# Designing a minibinder for a Vibrio breoganii DUF306 protein

The target is a DUF306 domain-containing protein from Vibrio breoganii.

Target sequence: MSDSQNLAGKWQVTHLNGEVIVAGGEIVRPSLLITERMEVSGNAGCNNFIGRAEYEAGSFRIPHMGMTMMFCAMPAMDVESTFAGAMKSWSVVSFENETLYLDGPNGQVVLERF

Starting binder: DEEEDEELLRRFIERLVEQYGVDDDEVDSIYERALRTARADGDKRVYVVEINGQTIIIVIPSADD

The predicted pose of the binder on its target:
Amino acid sequence: MSDSQNLAGKWQVTHLNGEVIVAGGEIVRPSLLITERMEVSGNAGCNNFIGRAEYEAGSFRIPHMGMTMMFCAMPAMDVESTFAGAMKSWSVVSFENETLYLDGPNGQVVLERF
Amino acid sequence: DEEEDEELLRRFIERLVEQYGVDDDEVDSIYERALRTARADGDKRVYVVEINGQTIIIVIPSADD
């Protein structure tokens, strides 16, 4: 009960694989809304997405992510591909202060509430 | 699984209706039209949503297929 509520909220991605995402121009930081029922929605950097997340044994993934199909410049498409790819695999959840870390086999995602 | 994909499509359409300021009572008709466009493309289903004079392509991958 309380663990899934700690994930609930509005999150923006500040780092992917240790690299900061500098929003501006054609680059948008991915955003992720997680509800208490583990429904997710947001923007992956270019396209919007909606899905249902799974949270089990301290790990998190979004195995099914429906997305719009727009074409953006390559920097934005790279962000989207990296974010979406990381979300499909189980990532270990950890928090440091208000920062959420998702560490998985396909990358690390660092998120902050906004 | 197909039932889950259709639920995601509906949630997507509800979000788009809100985003574009379209009347909420149009959700069902937009959804039904989008469902009729459904096309399988490999391990994905592709839907065409026409809303607010725009055409939006939504792709929902099938994890169970």

All structures and binding changes here come from computational prediction rather than measurement.

## Step 1: V59I

Q: The starting binder, our first template, has no reliably modelled position on the target. What does V59I do in its third strand?

A: Predicted binding is essentially unchanged, and the template stays. The slightly larger side chain leaves the placement uncertain.

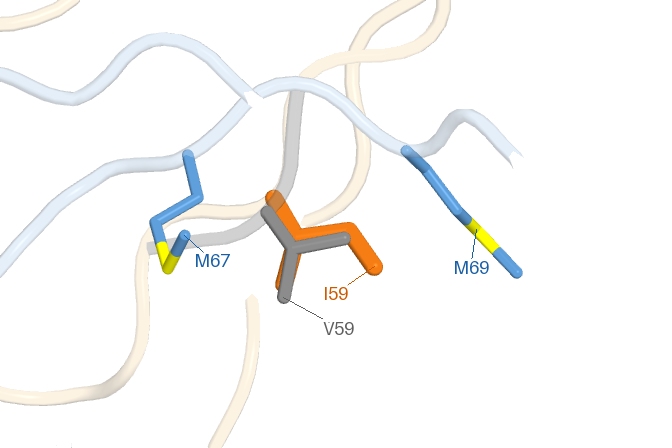
V59I near target M67 and M69, with the old side chain gray, the new one orange and target residues blue. Here and below, any dashes link polar atoms that lie close in one sampled model; the discussion ignores those that don't recur across predictions.

## Step 2: F12M

Q: F12, in the binder's first helix, has no dependable contacts either. How does F12M fare?

A: It brings a large predicted gain and becomes the template. M12 nestles against target N48, F49, I50, M67 and T68. Flexible methionine probably fits this patch better than a rigid ring.

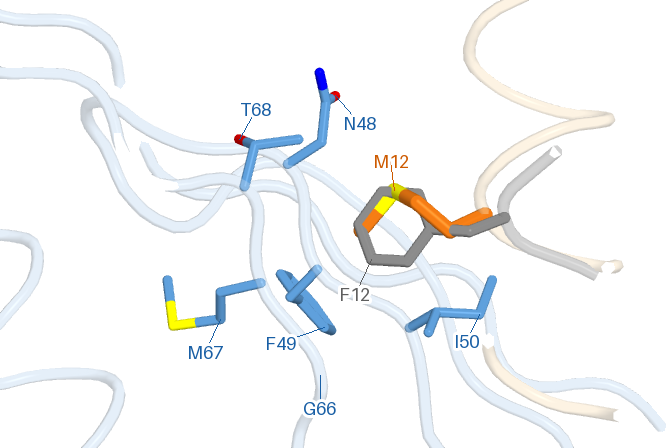
F12M beside target N48, F49, I50, M67 and T68.

## Step 3: I58V/P61E/A63N/D65N

Q: In the third strand, I58 grazes target M67 and T68, and P61 rests on target M65. In the following loop, A63 brushes target H64 and D65 has no lasting contact. What follows from I58V/P61E/A63N/D65N?

A: The set is predicted to strengthen binding and is carried forward. E61 forms a backbone hydrogen bond with target M65 and a salt bridge with target K88, while N63 bonds to the backbone of target P63. Binder E4 and D5 gain hydrogen bonds to target H64, though binder E7 loses its salt bridge with target R52.

Removing proline frees a backbone NH, which may extend the strand pairing, but no single replacement can be credited.

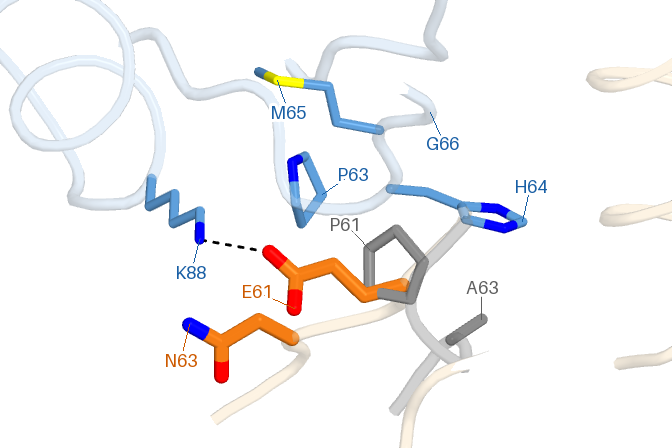
P61E and A63N near target P63, H64, M65 and K88.

## Step 4: E3A

Q: E3, early in the first helix, makes no persistent target contact. Does E3A matter?

A: No real change is predicted, so the template stays. A3 also lies outside the interface.

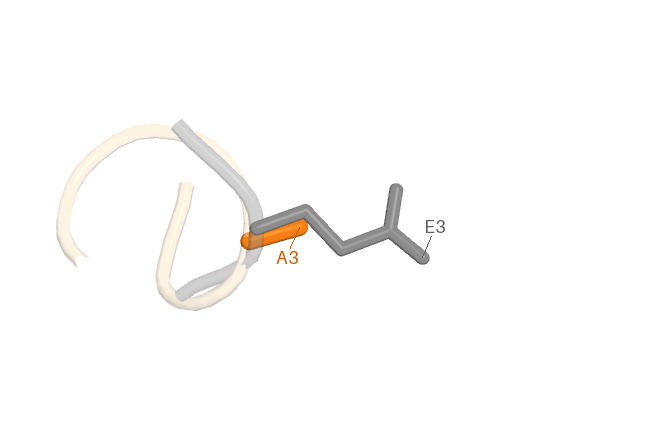
E3A, with no target residue close enough to draw.

## Step 5: N63D

Q: Binder N63 shares a backbone hydrogen bond with target P63. What happens with N63D?

A: Predicted binding holds level, and N63 is retained. D63 only skims target P63, suggesting that the bond is dispensable. Near target R52, binder E7 regains its salt bridge, but binder R11 brings a like charge close.

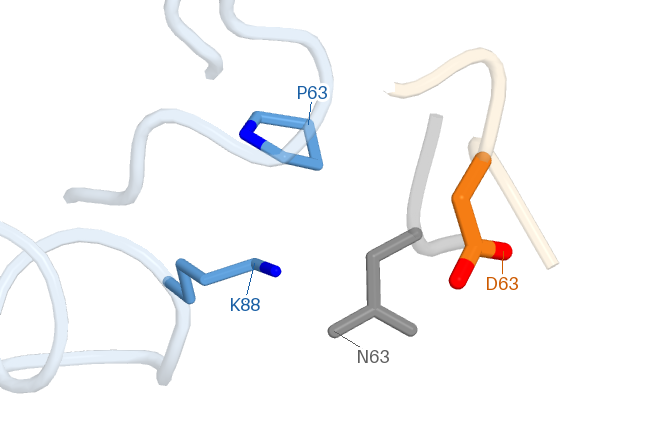
N63D beside target P63 and K88.

## Step 6: L8V

Q: L8, in the first helix, leans on target I50, G51 and H64. What is the effect of L8V?

A: The predicted loss is large, so L8 stays. V8 reaches only target I50, and binder E4 loses hold of target H64. Valine is probably too short to span this surface, and it is less suited to a helix.

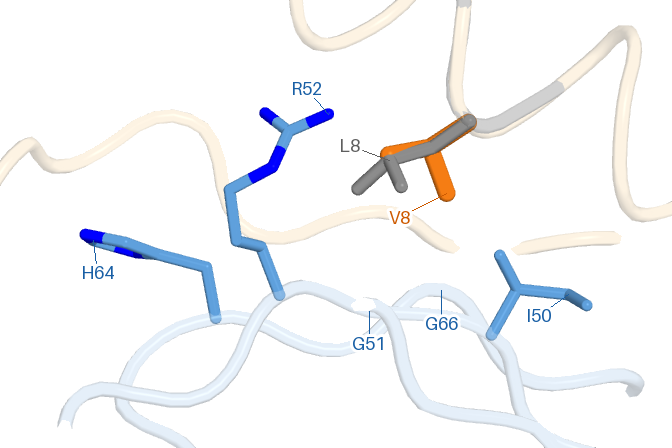
L8V near target I50, G51 and H64.

## Step 7: I60V

Q: Third-strand I60 lies against target G66. How does I60V compare?

A: It is predicted to be neutral and is not adopted. V60 still covers target G66, so the extra carbon seems unnecessary.

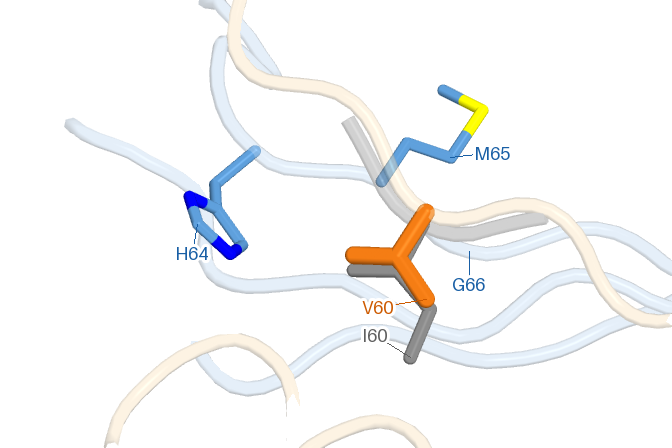
I60V beside target H64, M65 and G66.

## Step 8: R11I

Q: R11, in the first helix, lies along target E39 and I50 and hydrogen-bonds to the backbone of target V40 and G51. What does R11I do?

A: It is expected to hurt greatly and is discarded. I11 keeps just a glancing contact with target I50. It lacks arginine's reach and hydrogen-bonding tip, which likely explains the loss.

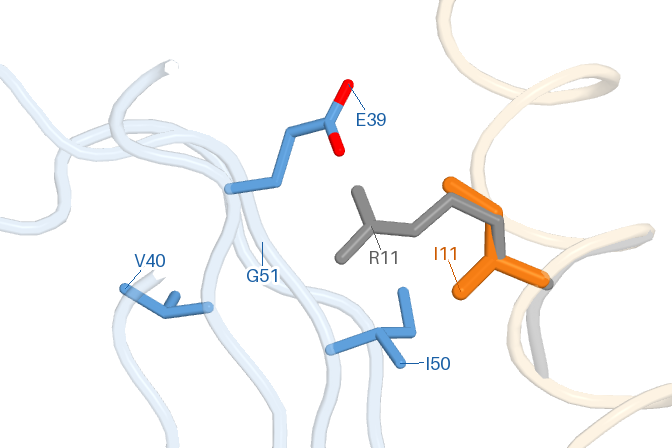
R11I near target E39, V40, I50 and G51.

## Step 9: L16S

Q: Farther along that helix, L16 touches target T68. What comes of L16S?

A: Binding is predicted to weaken, and L16 stays. S16 has no stable target contact, and binder M12 loses touch with target N48. Leucine's nonpolar bulk may both cover the threonine and support its neighbour.

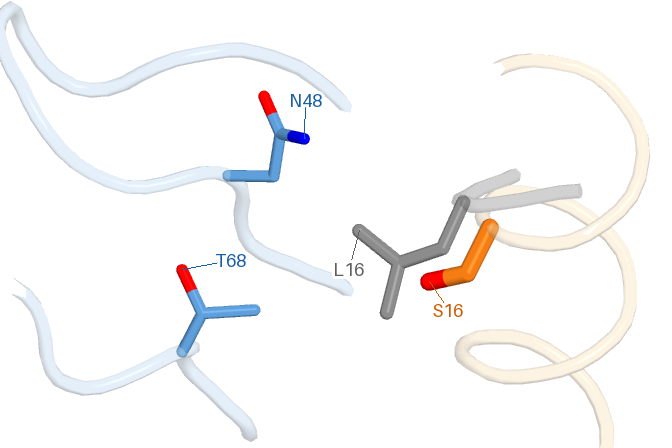
L16S near target N48 and T68.

## Step 10: D64E

Q: Binder D64, in the final loop, forms a salt bridge with target R61. How does D64E turn out?

A: The prediction hardly moves, leaving the template as it is. E64 merely brushes target R61, so this bridge probably contributes little.

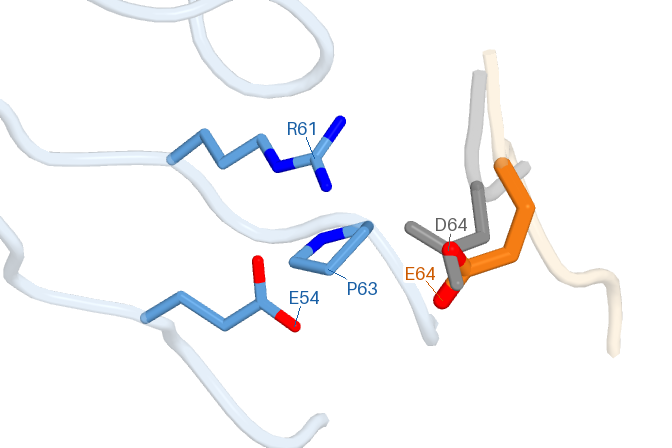
D64E near target E54, R61 and P63.

## Step 11: V58E

Q: Third-strand V58 has light contact with target M67 and T68. What should we expect from V58E?

A: This is a large predicted loss, and V58 stays. The binder can no longer be placed reliably. Valine's slight contacts do not explain this, but a charge may be unwelcome here or may disturb the binder's fold.

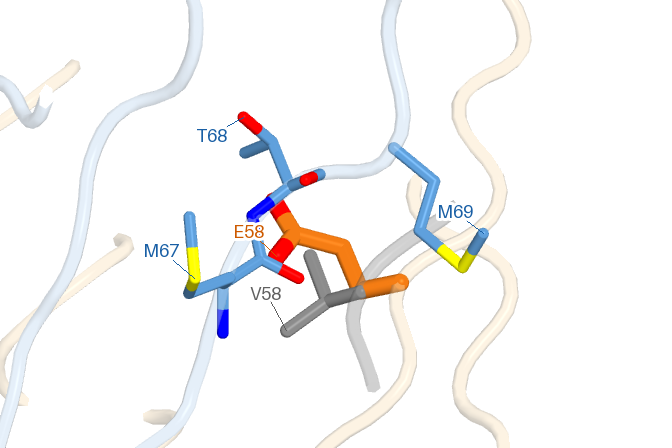
V58E laid onto the template's pose, near target M67, T68 and M69.

## Step 12: M12S

Q: Binder M12 sits among target N48, F49, I50, M67 and T68. What happens with M12S?

A: It is predicted to weaken binding sharply and is dropped. No dependable binding arrangement remains. Serine is probably too small and polar to fill the patch.

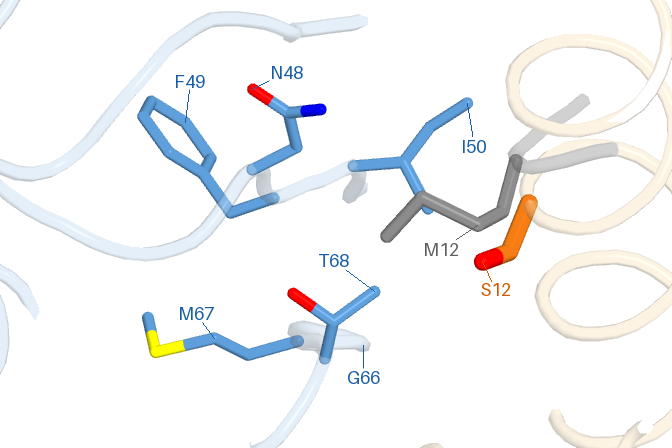
M12S beside target N48, F49, I50, M67 and T68.

## Step 13: R11Y

Q: Binder R11 touches target E39 and I50 and bonds to the backbone of target V40 and G51. How does R11Y fare?

A: A large loss is predicted, so R11 remains. Y11 rests against target S41 and I50 without those bonds, and binder R15 loses its grip on target G42. Bulk apparently cannot substitute for arginine's hydrogen bonding.

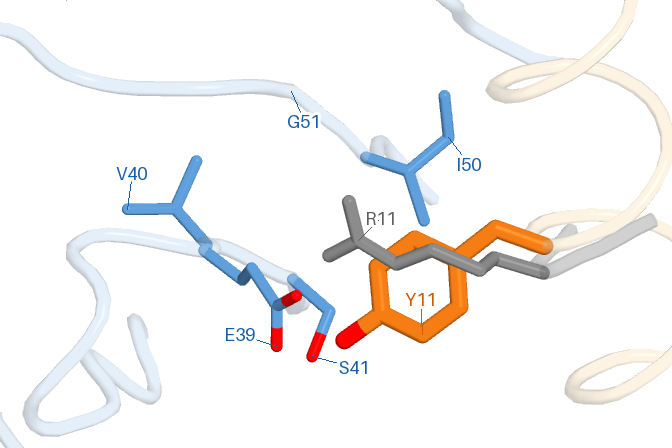
R11Y near target E39, V40, S41, I50 and G51.

## Step 14: L8N/M12I/V59M/S62F

Q: Binder L8 and M12 flank target I50. In the third strand, V59 pairs with the backbone of target M67 and touches target M69, while S62 meets target H64. What does L8N/M12I/V59M/S62F do?

A: The combination is expected to hurt badly and is set aside. The binder's placement becomes uncertain. Earlier steps make positions 8 and 12 plausible causes, but the effects cannot be separated.

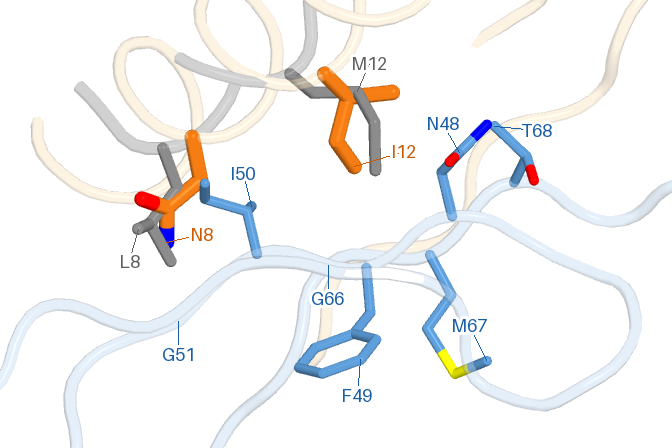
M12I and L8N near target N48, F49, I50, G51, M67 and T68.

## Step 15: S62R

Q: Binder S62 ends the third strand, against target H64. What is the effect of S62R?

A: It is expected to help and becomes the template. R62 touches the same histidine. Its longer side chain might cover more of the ring, though the contacts alone do not explain the gain.

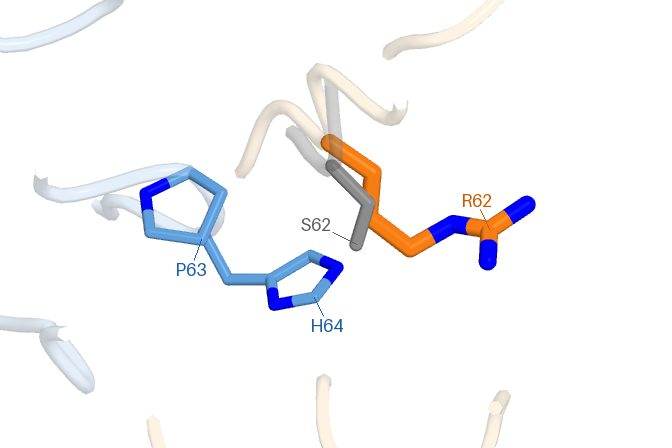
S62R beside target P63 and H64.

## Step 16: R15K/I57V/V58E/N63Y

Q: R15, in the first helix, hydrogen-bonds to target G42 and N48. Binder I57 pairs with target M69, V58 grazes target M67 and T68, and N63 bonds to target P63. What follows from R15K/I57V/V58E/N63Y?

A: The result is a large predicted loss, and the template stands. K15 only skims target S41, and binder M12 and L16 lose target T68, which E58 now touches. V57 and Y63 keep their backbone bonds, and Y63 also leans on target P63 and K88. V58E was costly alone, and losing R15's bonds may add to the damage.

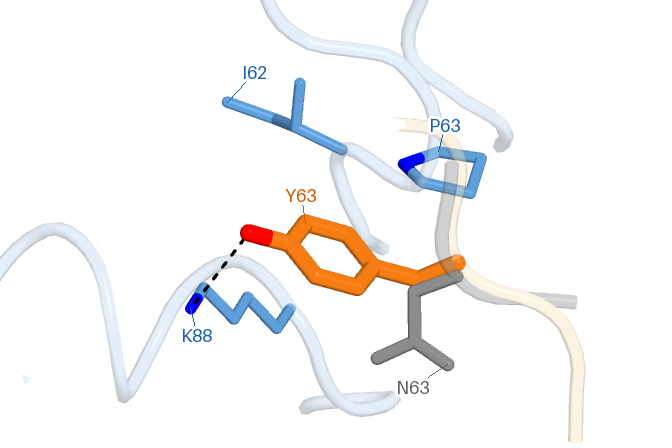
N63Y near target I62, P63 and K88.

## Step 17: R11L/E61W/N63W/N65D

Q: Binder R11 bonds to target V40 and G51, E61 to target M65 and K88, and N63 to target P63. The backbone of binder N65 now bonds to target R61. How does R11L/E61W/N63W/N65D compare?

A: The set is predicted to weaken binding and is not kept. L11 touches only target I50. W61 trades the salt bridge for contact with target M65 and M67, W63 covers target P63 and K88, and D65 forms a salt bridge with target R61. These additions may partly offset the loss of R11, though none is tested alone.

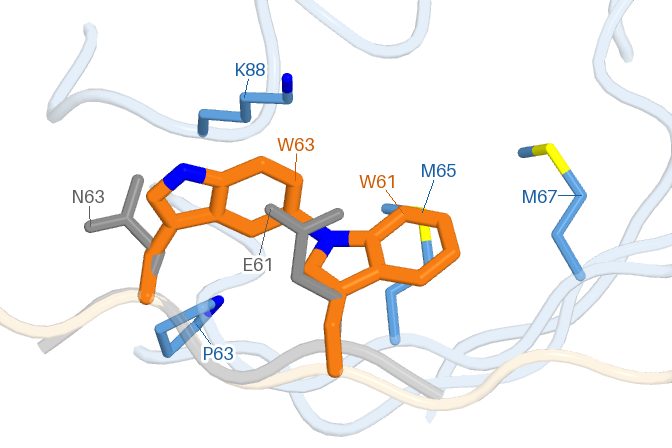
E61W and N63W near target P63, M65, M67 and K88.

## Step 18: L8V/I57A/V58M/E61Q

Q: Binder L8 touches target I50, G51 and H64. Along the strand, I57 pairs with target M69, V58 brushes target M67 and T68, and E61 engages target M65 and K88. What does L8V/I57A/V58M/E61Q do?

A: Binding is predicted to weaken greatly, and the template is unchanged. No reliable placement emerges. L8V was damaging alone, and the other replacements' shares are unknown.

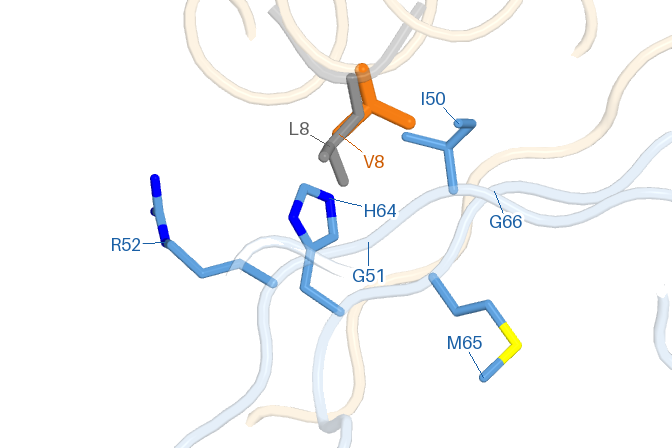
L8V near target I50, G51, R52 and H64.

## What this target wants

The best design is the template from step 15, carrying F12M/I58V/P61E/S62R/A63N/D65N. It has a confidently modelled interface and a large predicted gain over the start.

Final binder: DEEEDEELLRRMIERLVEQYGVDDDEVDSIYERALRTARADGDKRVYVVEINGQTIIVVIERNDN

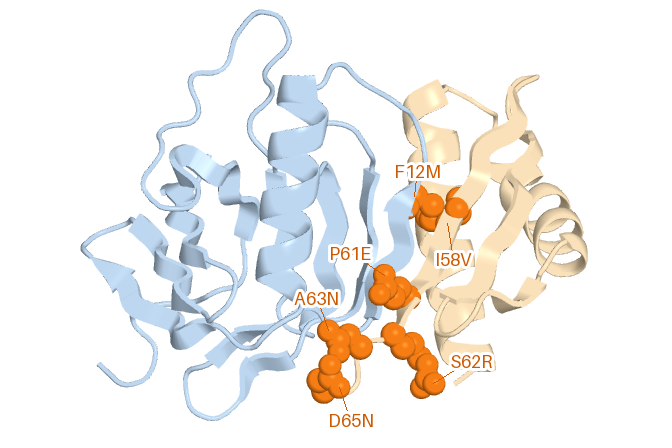
The final complex, with the target pale blue, the binder pale orange and side chains that differ from the start as orange spheres.

The predictions favor a binder helix lying across target N48 to G51 and T68. It needs leucine's reach at position 8, flexible methionine at 12 and nonpolar bulk at 16. Arginine at 11 supplies hydrogen bonds to the target's backbone. R15 does likewise, although it was never tested alone.

Beside the helix, binder positions 57, 59 and 61 pair with the backbone of target M69, M67 and M65. The favored strand has uncharged valine at 58, glutamate at 61 facing target K88, and arginine at 62 against target H64. Conservative replacements at binder positions 60, 63 and 64 make little predicted difference.

The predictions argue against shrinking binder positions 8, 12 or 16, placing phenylalanine at 12, exchanging R11 for a nonpolar or aromatic residue, or putting glutamate at 58.